Student: This target surface poses a mixed problem. Greasy helix residues sit beside histidines, and both acidic and basic side chains are scattered among them. A binder has to cover the greasy parts without leaving the charges badly matched. The target is a ferredoxin from Volvocaceae, perhaps only one domain of it.
Target sequence: MTGPEPMPTTATATAPTAGKAAPMGGTMARGRMRECIDNCRDCETICEETISHCLNKGGAHAQPDFVLLLADCAVICRTSARFMIHGSLHHVHTCGACAKVCDACADDCESLMGATGGGREDDIMRKCADMCRTCAKSCAKMAATAGGGSA
The starting design is a minibinder of 78 residues.
Starting binder: MDFAKEFAKAKNEKEQLKLMKKWMKYFRKKLGGDLSDEEIVALVIAIVYDAKGEEDPKDYLKEVEEITEEIRKLLKKQ

Structure prediction before any mutation:
């Protein structure tokens, strides 16, 4: 008895005509998801930069609750982007949380800008607030797409 | 309020659940009352897993899906 069996190492690399299988209903959602992914990545980056800036500046900018909020924002933005990239069904929940955390971060950034009054403020604080508002809007739209009215 | 450190100190599942309830109440108050339970759980899980670091990205995604499903079952039990 001989019994050699081929081990199918499966190599097959043909990459045929992929990509056209998507239903028509996915086009707007796919573009919105890609925009949201990009916003989340940018928001994660600016939140991390803002943490460093604020710790160096000290004072009201280095309050622990604010710095921790920026850190939480960076984390949820990163997680949301990862779930969207990997096609996880849970991106709806992370995007919903991300929108609300980003809005809270923007509120705090704007509050710190107003405290100095007049003149040019920190460009980083303004960039962070603006990016967080943009990310919050795209995440809220992404979260709404899946459920329509769930709370 | 370093929830990752508090969670790492929890000795058992009962303490972890207690911390999750505490964190859910804290975030609901801090971020506005409109967050759903699933949204708050997603946030808390993301914080805990980020603090653990990336040992294996495949396991991280799988654990989030499993924990979310378990919480969904608990919410259905009401």
How far can we trust what we say about it?

Tutor: Only as far as a calculation goes. The structures and the changes in binding are all computed, and none has been measured. My reasons for the outcomes are inferences too.

Student: The first round makes two substitutions in the binder, A46I in helix 3 and L61M in helix 4. How does the pair fare?

Tutor: It is predicted to be strongly deleterious, so the starting design remains the working design. There, the binder's A46 rests against the target's T79, and L61 against F83. The variant's placement is too uncertain for its new contacts to be read. One possible reason is that isoleucine is too bulky for the spot where alanine fits, but the round doesn't separate the two changes.

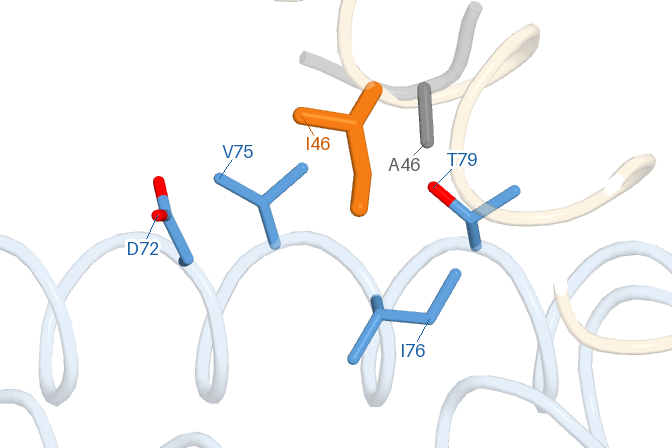
Close-up of A46I, with the old side chain gray, the new one orange and target residues D72, V75, I76 and T79 blue, the variant being laid onto the earlier design's pose. Throughout, dashed lines are the polar contacts of just the one model drawn; some don't hold up in repeat predictions, and the text doesn't count them.

Student: Next, E39R in helix 3 and E65K in helix 4. Both swap an acid for a base.

Tutor: Together they are predicted to destabilize the complex severely, and neither is kept. In the working design, E39 forms a salt bridge with the target's K100 and lies against H93, G96 and A97, while E65 sits against H90. Again the variant has no reliable placement. Arginine at 39 would put a positive charge near the positive K100, which probably hurts, though E65K may share the blame.

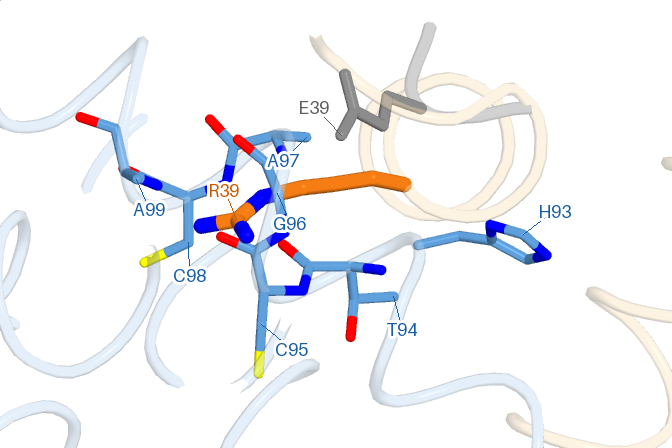
Close-up of E39R beside target residues H93 to A99, the variant being laid onto the earlier design's pose.

Student: Now the binder's N-terminal end, with M1L in the leading loop and F3H in helix 1.

Tutor: This pair is superior by the score, and both substitutions enter the working design. M1 only grazed the target's L68, whereas L1 nestles against P64 and V67. F3 had no lasting contact, but H3 lies against L68 and hydrogen-bonds to D72. Histidine can offer a polar partner to an acid where phenylalanine cannot, which may be part of the gain. The two changes aren't separated.

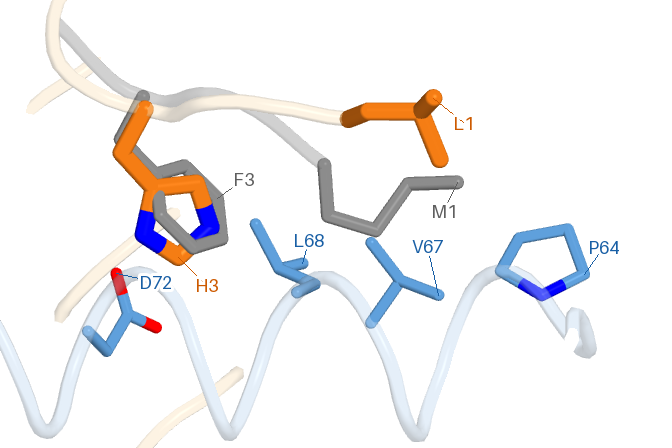
Close-up of M1L and F3H near target residues P64, V67, L68 and D72, the old binder being laid onto the new pose.

Student: What about Y60M and T68I, both in helix 4?

Tutor: They are predicted to be beneficial as a pair, and both are carried forward. Y60 leaned on the target's F83, while M60 leans on H86. T68 had no lasting contact, and I68 now covers H90. The extra greasy surface at 68 is a plausible contributor, but the credit can't be divided.

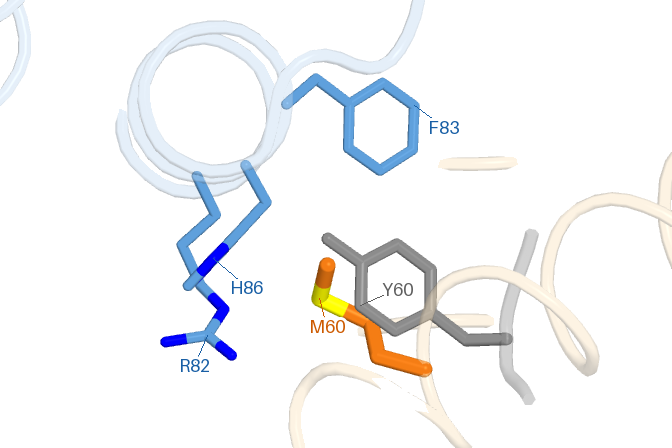
Close-up of Y60M with target residues R82, F83 and H86.

Student: The next round has one substitution, F27Q in helix 2.

Tutor: On its own it is predicted to be strongly deleterious, so F27 stays. The phenylalanine lies against the target's D72, and glutamine merely brushes it. H3 also loses its contacts with L68 and D72, and Y26 leaves L68. Some contacts appear elsewhere, including I47 with D72, but they don't compensate. Glutamine is polar and lacks the broad aromatic face, which likely weakens this corner.

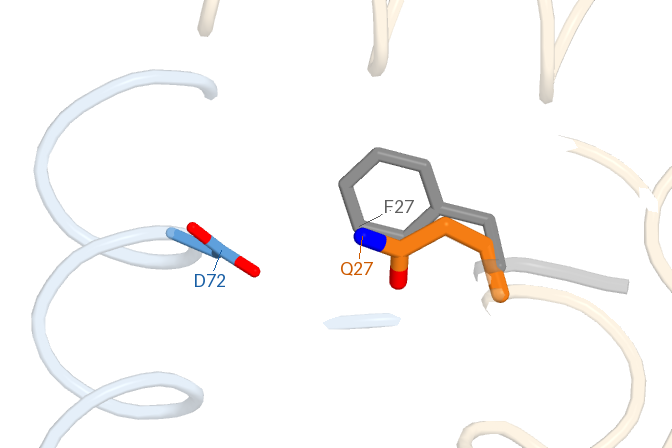
Close-up of F27Q with target residue D72.

Student: Then four at once: L35I in a loop, L43Y and I47V in helix 3, and E54Q in another loop.

Tutor: The set is far inferior by the score, and the working design is unchanged. L43 touches the target's I76 and A97. Y43 turns to D72 instead, adding a hydrogen bond but giving up those greasy neighbours. I35 gains contact with K100, positions 47 and 54 hardly change, and E65 loses its hydrogen bond to H90. Trading greasy contact for polar contact at 43 may be costly, but nothing here isolates it.

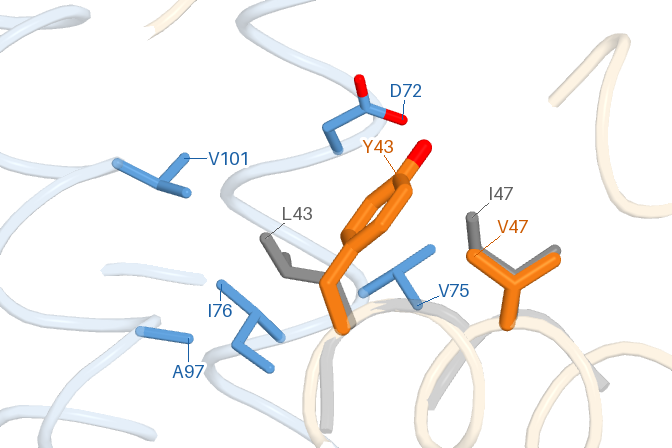
Close-up of L43Y and I47V with target residues D72, V75, I76, A97 and V101.

Student: How about L1V in the leading loop with F27N in helix 2?

Tutor: That pair is predicted to destabilize the complex strongly, and neither change is kept. V1 actually sits more firmly against the target's L68 than L1 did. N27, however, only skims D72, where F27 had solid contact. L43 loses A97, A46 loses I76, and Y49 loses its hydrogen bond to R82. As with F27Q, a small polar side chain probably can't replace the aromatic ring, though L1V's share is unknown.

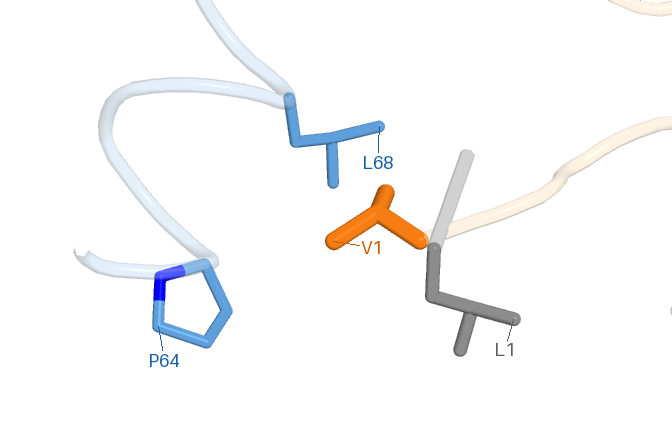
Close-up of L1V with target residues P64 and L68.

Student: Next is a single change in the loop before helix 3, S36F.

Tutor: It is predicted to be strongly deleterious, and S36 stays. The contacts don't explain this, because serine and phenylalanine alike only graze the target's K100. A large greasy side chain may suit this loop poorly, but that is a guess.

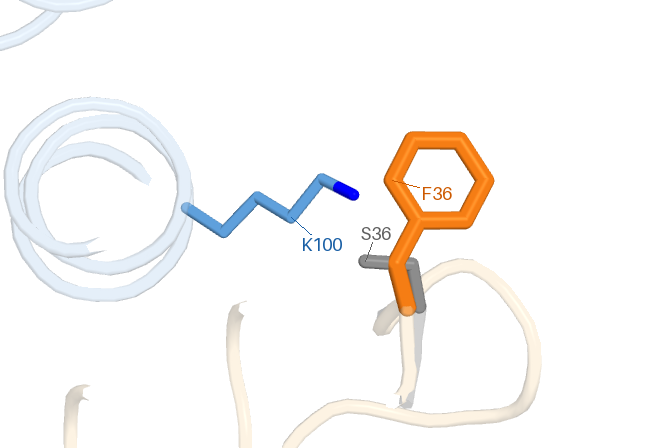
Close-up of S36F with target residue K100.

Student: And L31N in helix 2 together with I47V in helix 3?

Tutor: The pair is inferior by the score, plainly though not drastically, so the working design stands. L31 presses on the target's V101, while N31 has only faint contact with K100, V101 and A104. Position 47 touches V75 lightly before and after. Losing a greasy partner for V101 is the likelier cause, although I47V was not tested alone.

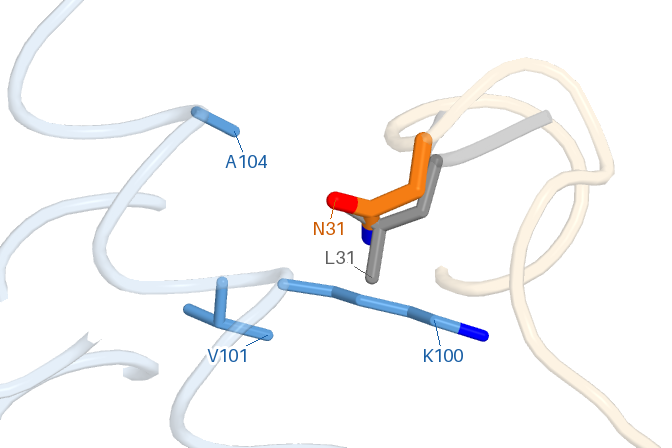
Close-up of L31N with target residues K100, V101 and A104.

Student: Y49E, in helix 3, comes by itself.

Tutor: This one is predicted to stabilize the complex, and it joins the working design. The contact list alone wouldn't suggest that. Y49 lies against the target's R82 and hydrogen-bonds to it, whereas E49 has no lasting contact. In exchange, the backbone of E54 hydrogen-bonds to R82. A negative charge in the general neighbourhood of a positive one may help even without touching, but that remains tentative.

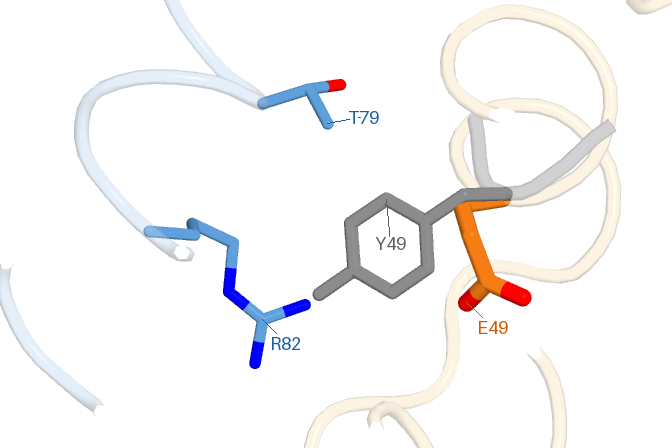
Close-up of Y49E with target residues T79 and R82.

Student: What if the front end changes again, with L1M and H3F?

Tutor: The result is predicted to be strongly deleterious, and L1 and H3 are retained. These substitutions restore the starting residues at both positions. M1 slips from the target's P64 to a faint touch on L68, and F3 loses both the contact with L68 and the hydrogen bond to D72. Y26 and F27 also lose their contacts with L68 and D72. This agrees with the earlier gain from M1L and F3H, but the two positions have still changed only together.

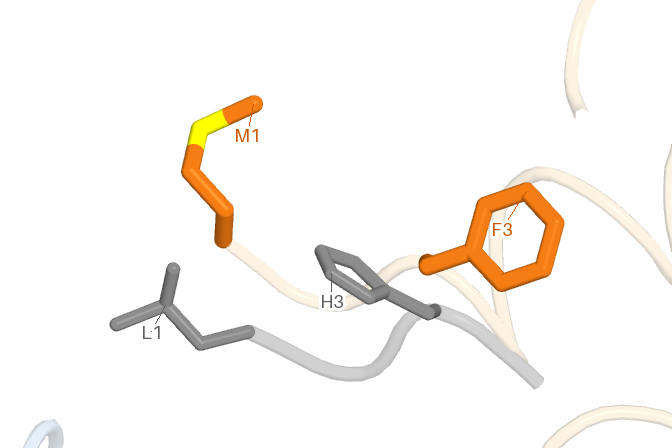
Close-up of L1M and H3F, the old binder being laid onto the new pose, with no target residue close enough to be drawn.

Student: Four more: Y26K and F27V in helix 2, E39D in helix 3, and I68S in helix 4.

Tutor: They are far inferior by the score as a group, and none is adopted. K26 loses the target's L68, V27 barely meets D72, and S68 has only a weak hold on H90. D39 keeps the salt bridge with K100 but gives up G96. Three of the four changes shrink or remove greasy surface, a likely reason for the loss, though no single one can be blamed.

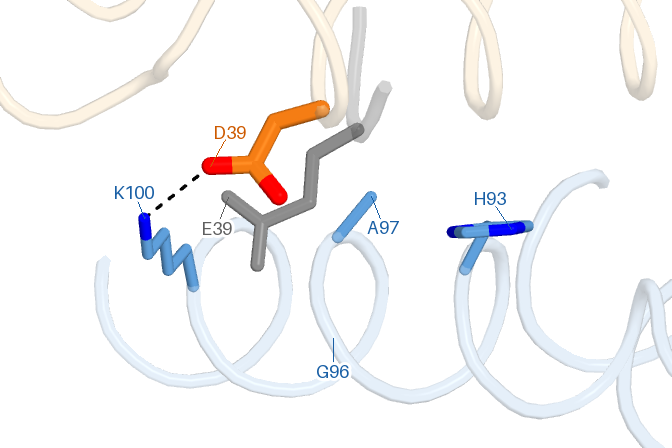
Close-up of E39D with target residues H93, G96, A97 and K100.

Student: Now L1K, S36P and E38D, plus P57D at helix 4.

Tutor: The combination is predicted to destabilize the complex strongly, so all four are dropped. D57 looks good locally, adding a salt bridge with the target's R82 and a hydrogen bond to H86. But K1 loses P64, and the backbone hydrogen bonds from D34 to K100 and from E55 to R82 vanish. D38 still rests against H93. The new charge pairing evidently doesn't outweigh the rest, and which change does the harm is unresolved.

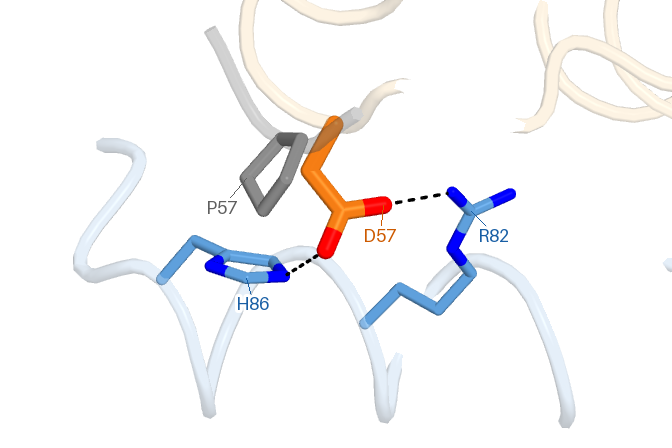
Close-up of P57D with target residues R82 and H86.

Student: L61M now appears alone. What does it do?

Tutor: It is predicted to be neutral, and the working design keeps L61. Leucine brushes the target's H86 and S88, while M61 makes fuller contact with F83 and S88. Both side chains are greasy and similar in size, which fits the small effect. It also hints that A46I did most of the damage in the first round, although the rest of the binder has changed since.

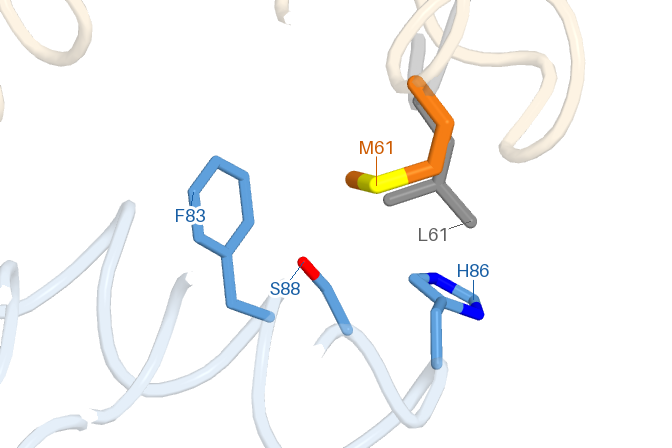
Close-up of L61M with target residues F83, H86 and S88.

Student: Then D2T in the leading loop, D50E in helix 3, and D59E and L61M in helix 4.

Tutor: The set is superior by the score, and all four enter the working design. E50 keeps D50's contact with the target's V75 and adds a salt bridge with R78, perhaps because the longer acid reaches further. T2 lightly touches L68 and A71, E59 has no lasting contact, and M61 again meets F83 and S88. Since L61M alone was neutral, the gain probably involves the others, but their shares are unknown.

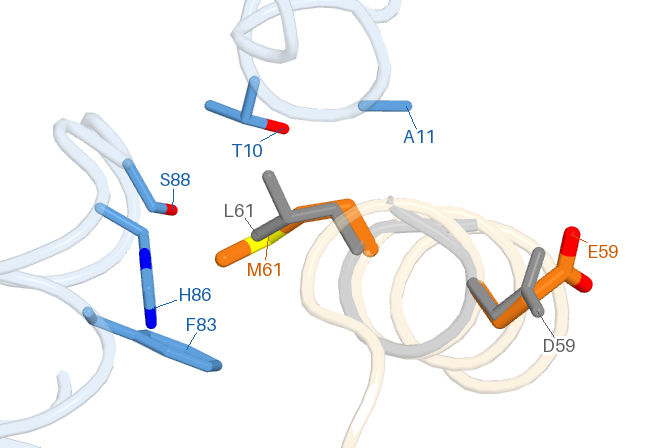
Close-up of L61M and D59E with target residues T10, A11, F83, H86 and S88, the old binder being laid onto the new pose.

Student: P57D returns, this time with K9A in helix 1.

Tutor: The pair is predicted to be deleterious, to a moderate degree, and neither is kept. D57 still rests against the target's H86 and gains a hydrogen bond to it. However, L35 loses K100, and the backbone of E55 loses its hydrogen bond to R82. Position 9 has no lasting contact either way. Replacing proline may disturb the nearby loop, but K9A could contribute.

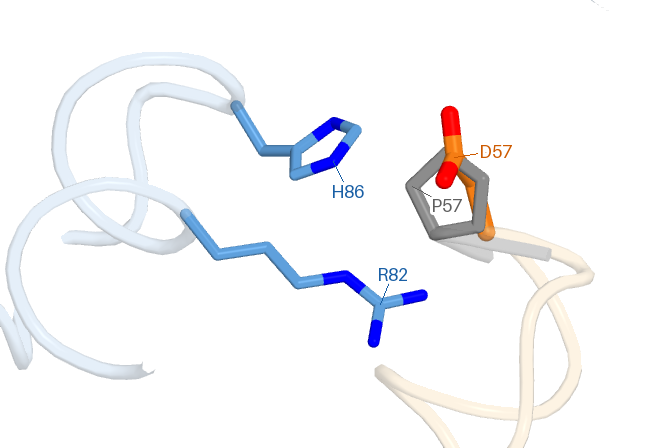
Close-up of P57D with target residues R82 and H86.

Student: Which design stands at the end?

Tutor: The working design from the round with D2T, D50E, D59E and L61M. It is predicted to be far superior to the start, and its modelled interface is confident.
Final binder: LTHAKEFAKAKNEKEQLKLMKKWMKYFRKKLGGDLSDEEIVALVIAIVEEAKGEEDPKEMMKEVEEIIEEIRKLLKKQ

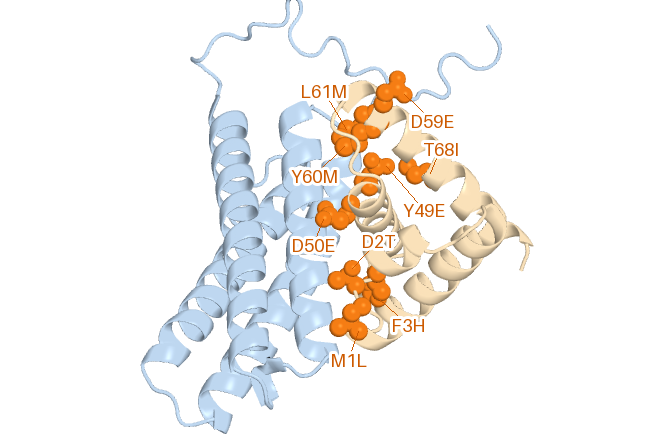
The whole final complex, with the target pale blue, the binder pale orange, and the side chains that differ from the start shown as orange spheres.

Student: So what does this target want from a binder?

Tutor: The predictions favor greasy side chains over its greasy helix surface. In the binder, L31 meets V101, L43 meets I76, A97 and V101, and M60, M61 and V64 gather around F83. Position 27 wants an aromatic: F27Q fails alone, and asparagine and valine appear only in losing sets. At 61, leucine and methionine look interchangeable. I68 suits H90, though it was never tested alone.

Polar groups pay where they have a partner. H3 serves D72, with L1 beside it, E39 pairs with K100, and E50 with R78. The backbones of D34, E54 and E55 also hold K100 and R82. Y49E helps without direct contact, so a contact list isn't the whole story.

As for what to avoid, the predictions speak against a polar residue at 27 and a bulky one at 36. With less certainty, because other changes came along, they disfavor a basic residue at 39, a larger one at 46, asparagine at 31, and aspartate at 57 despite its attractive new contacts.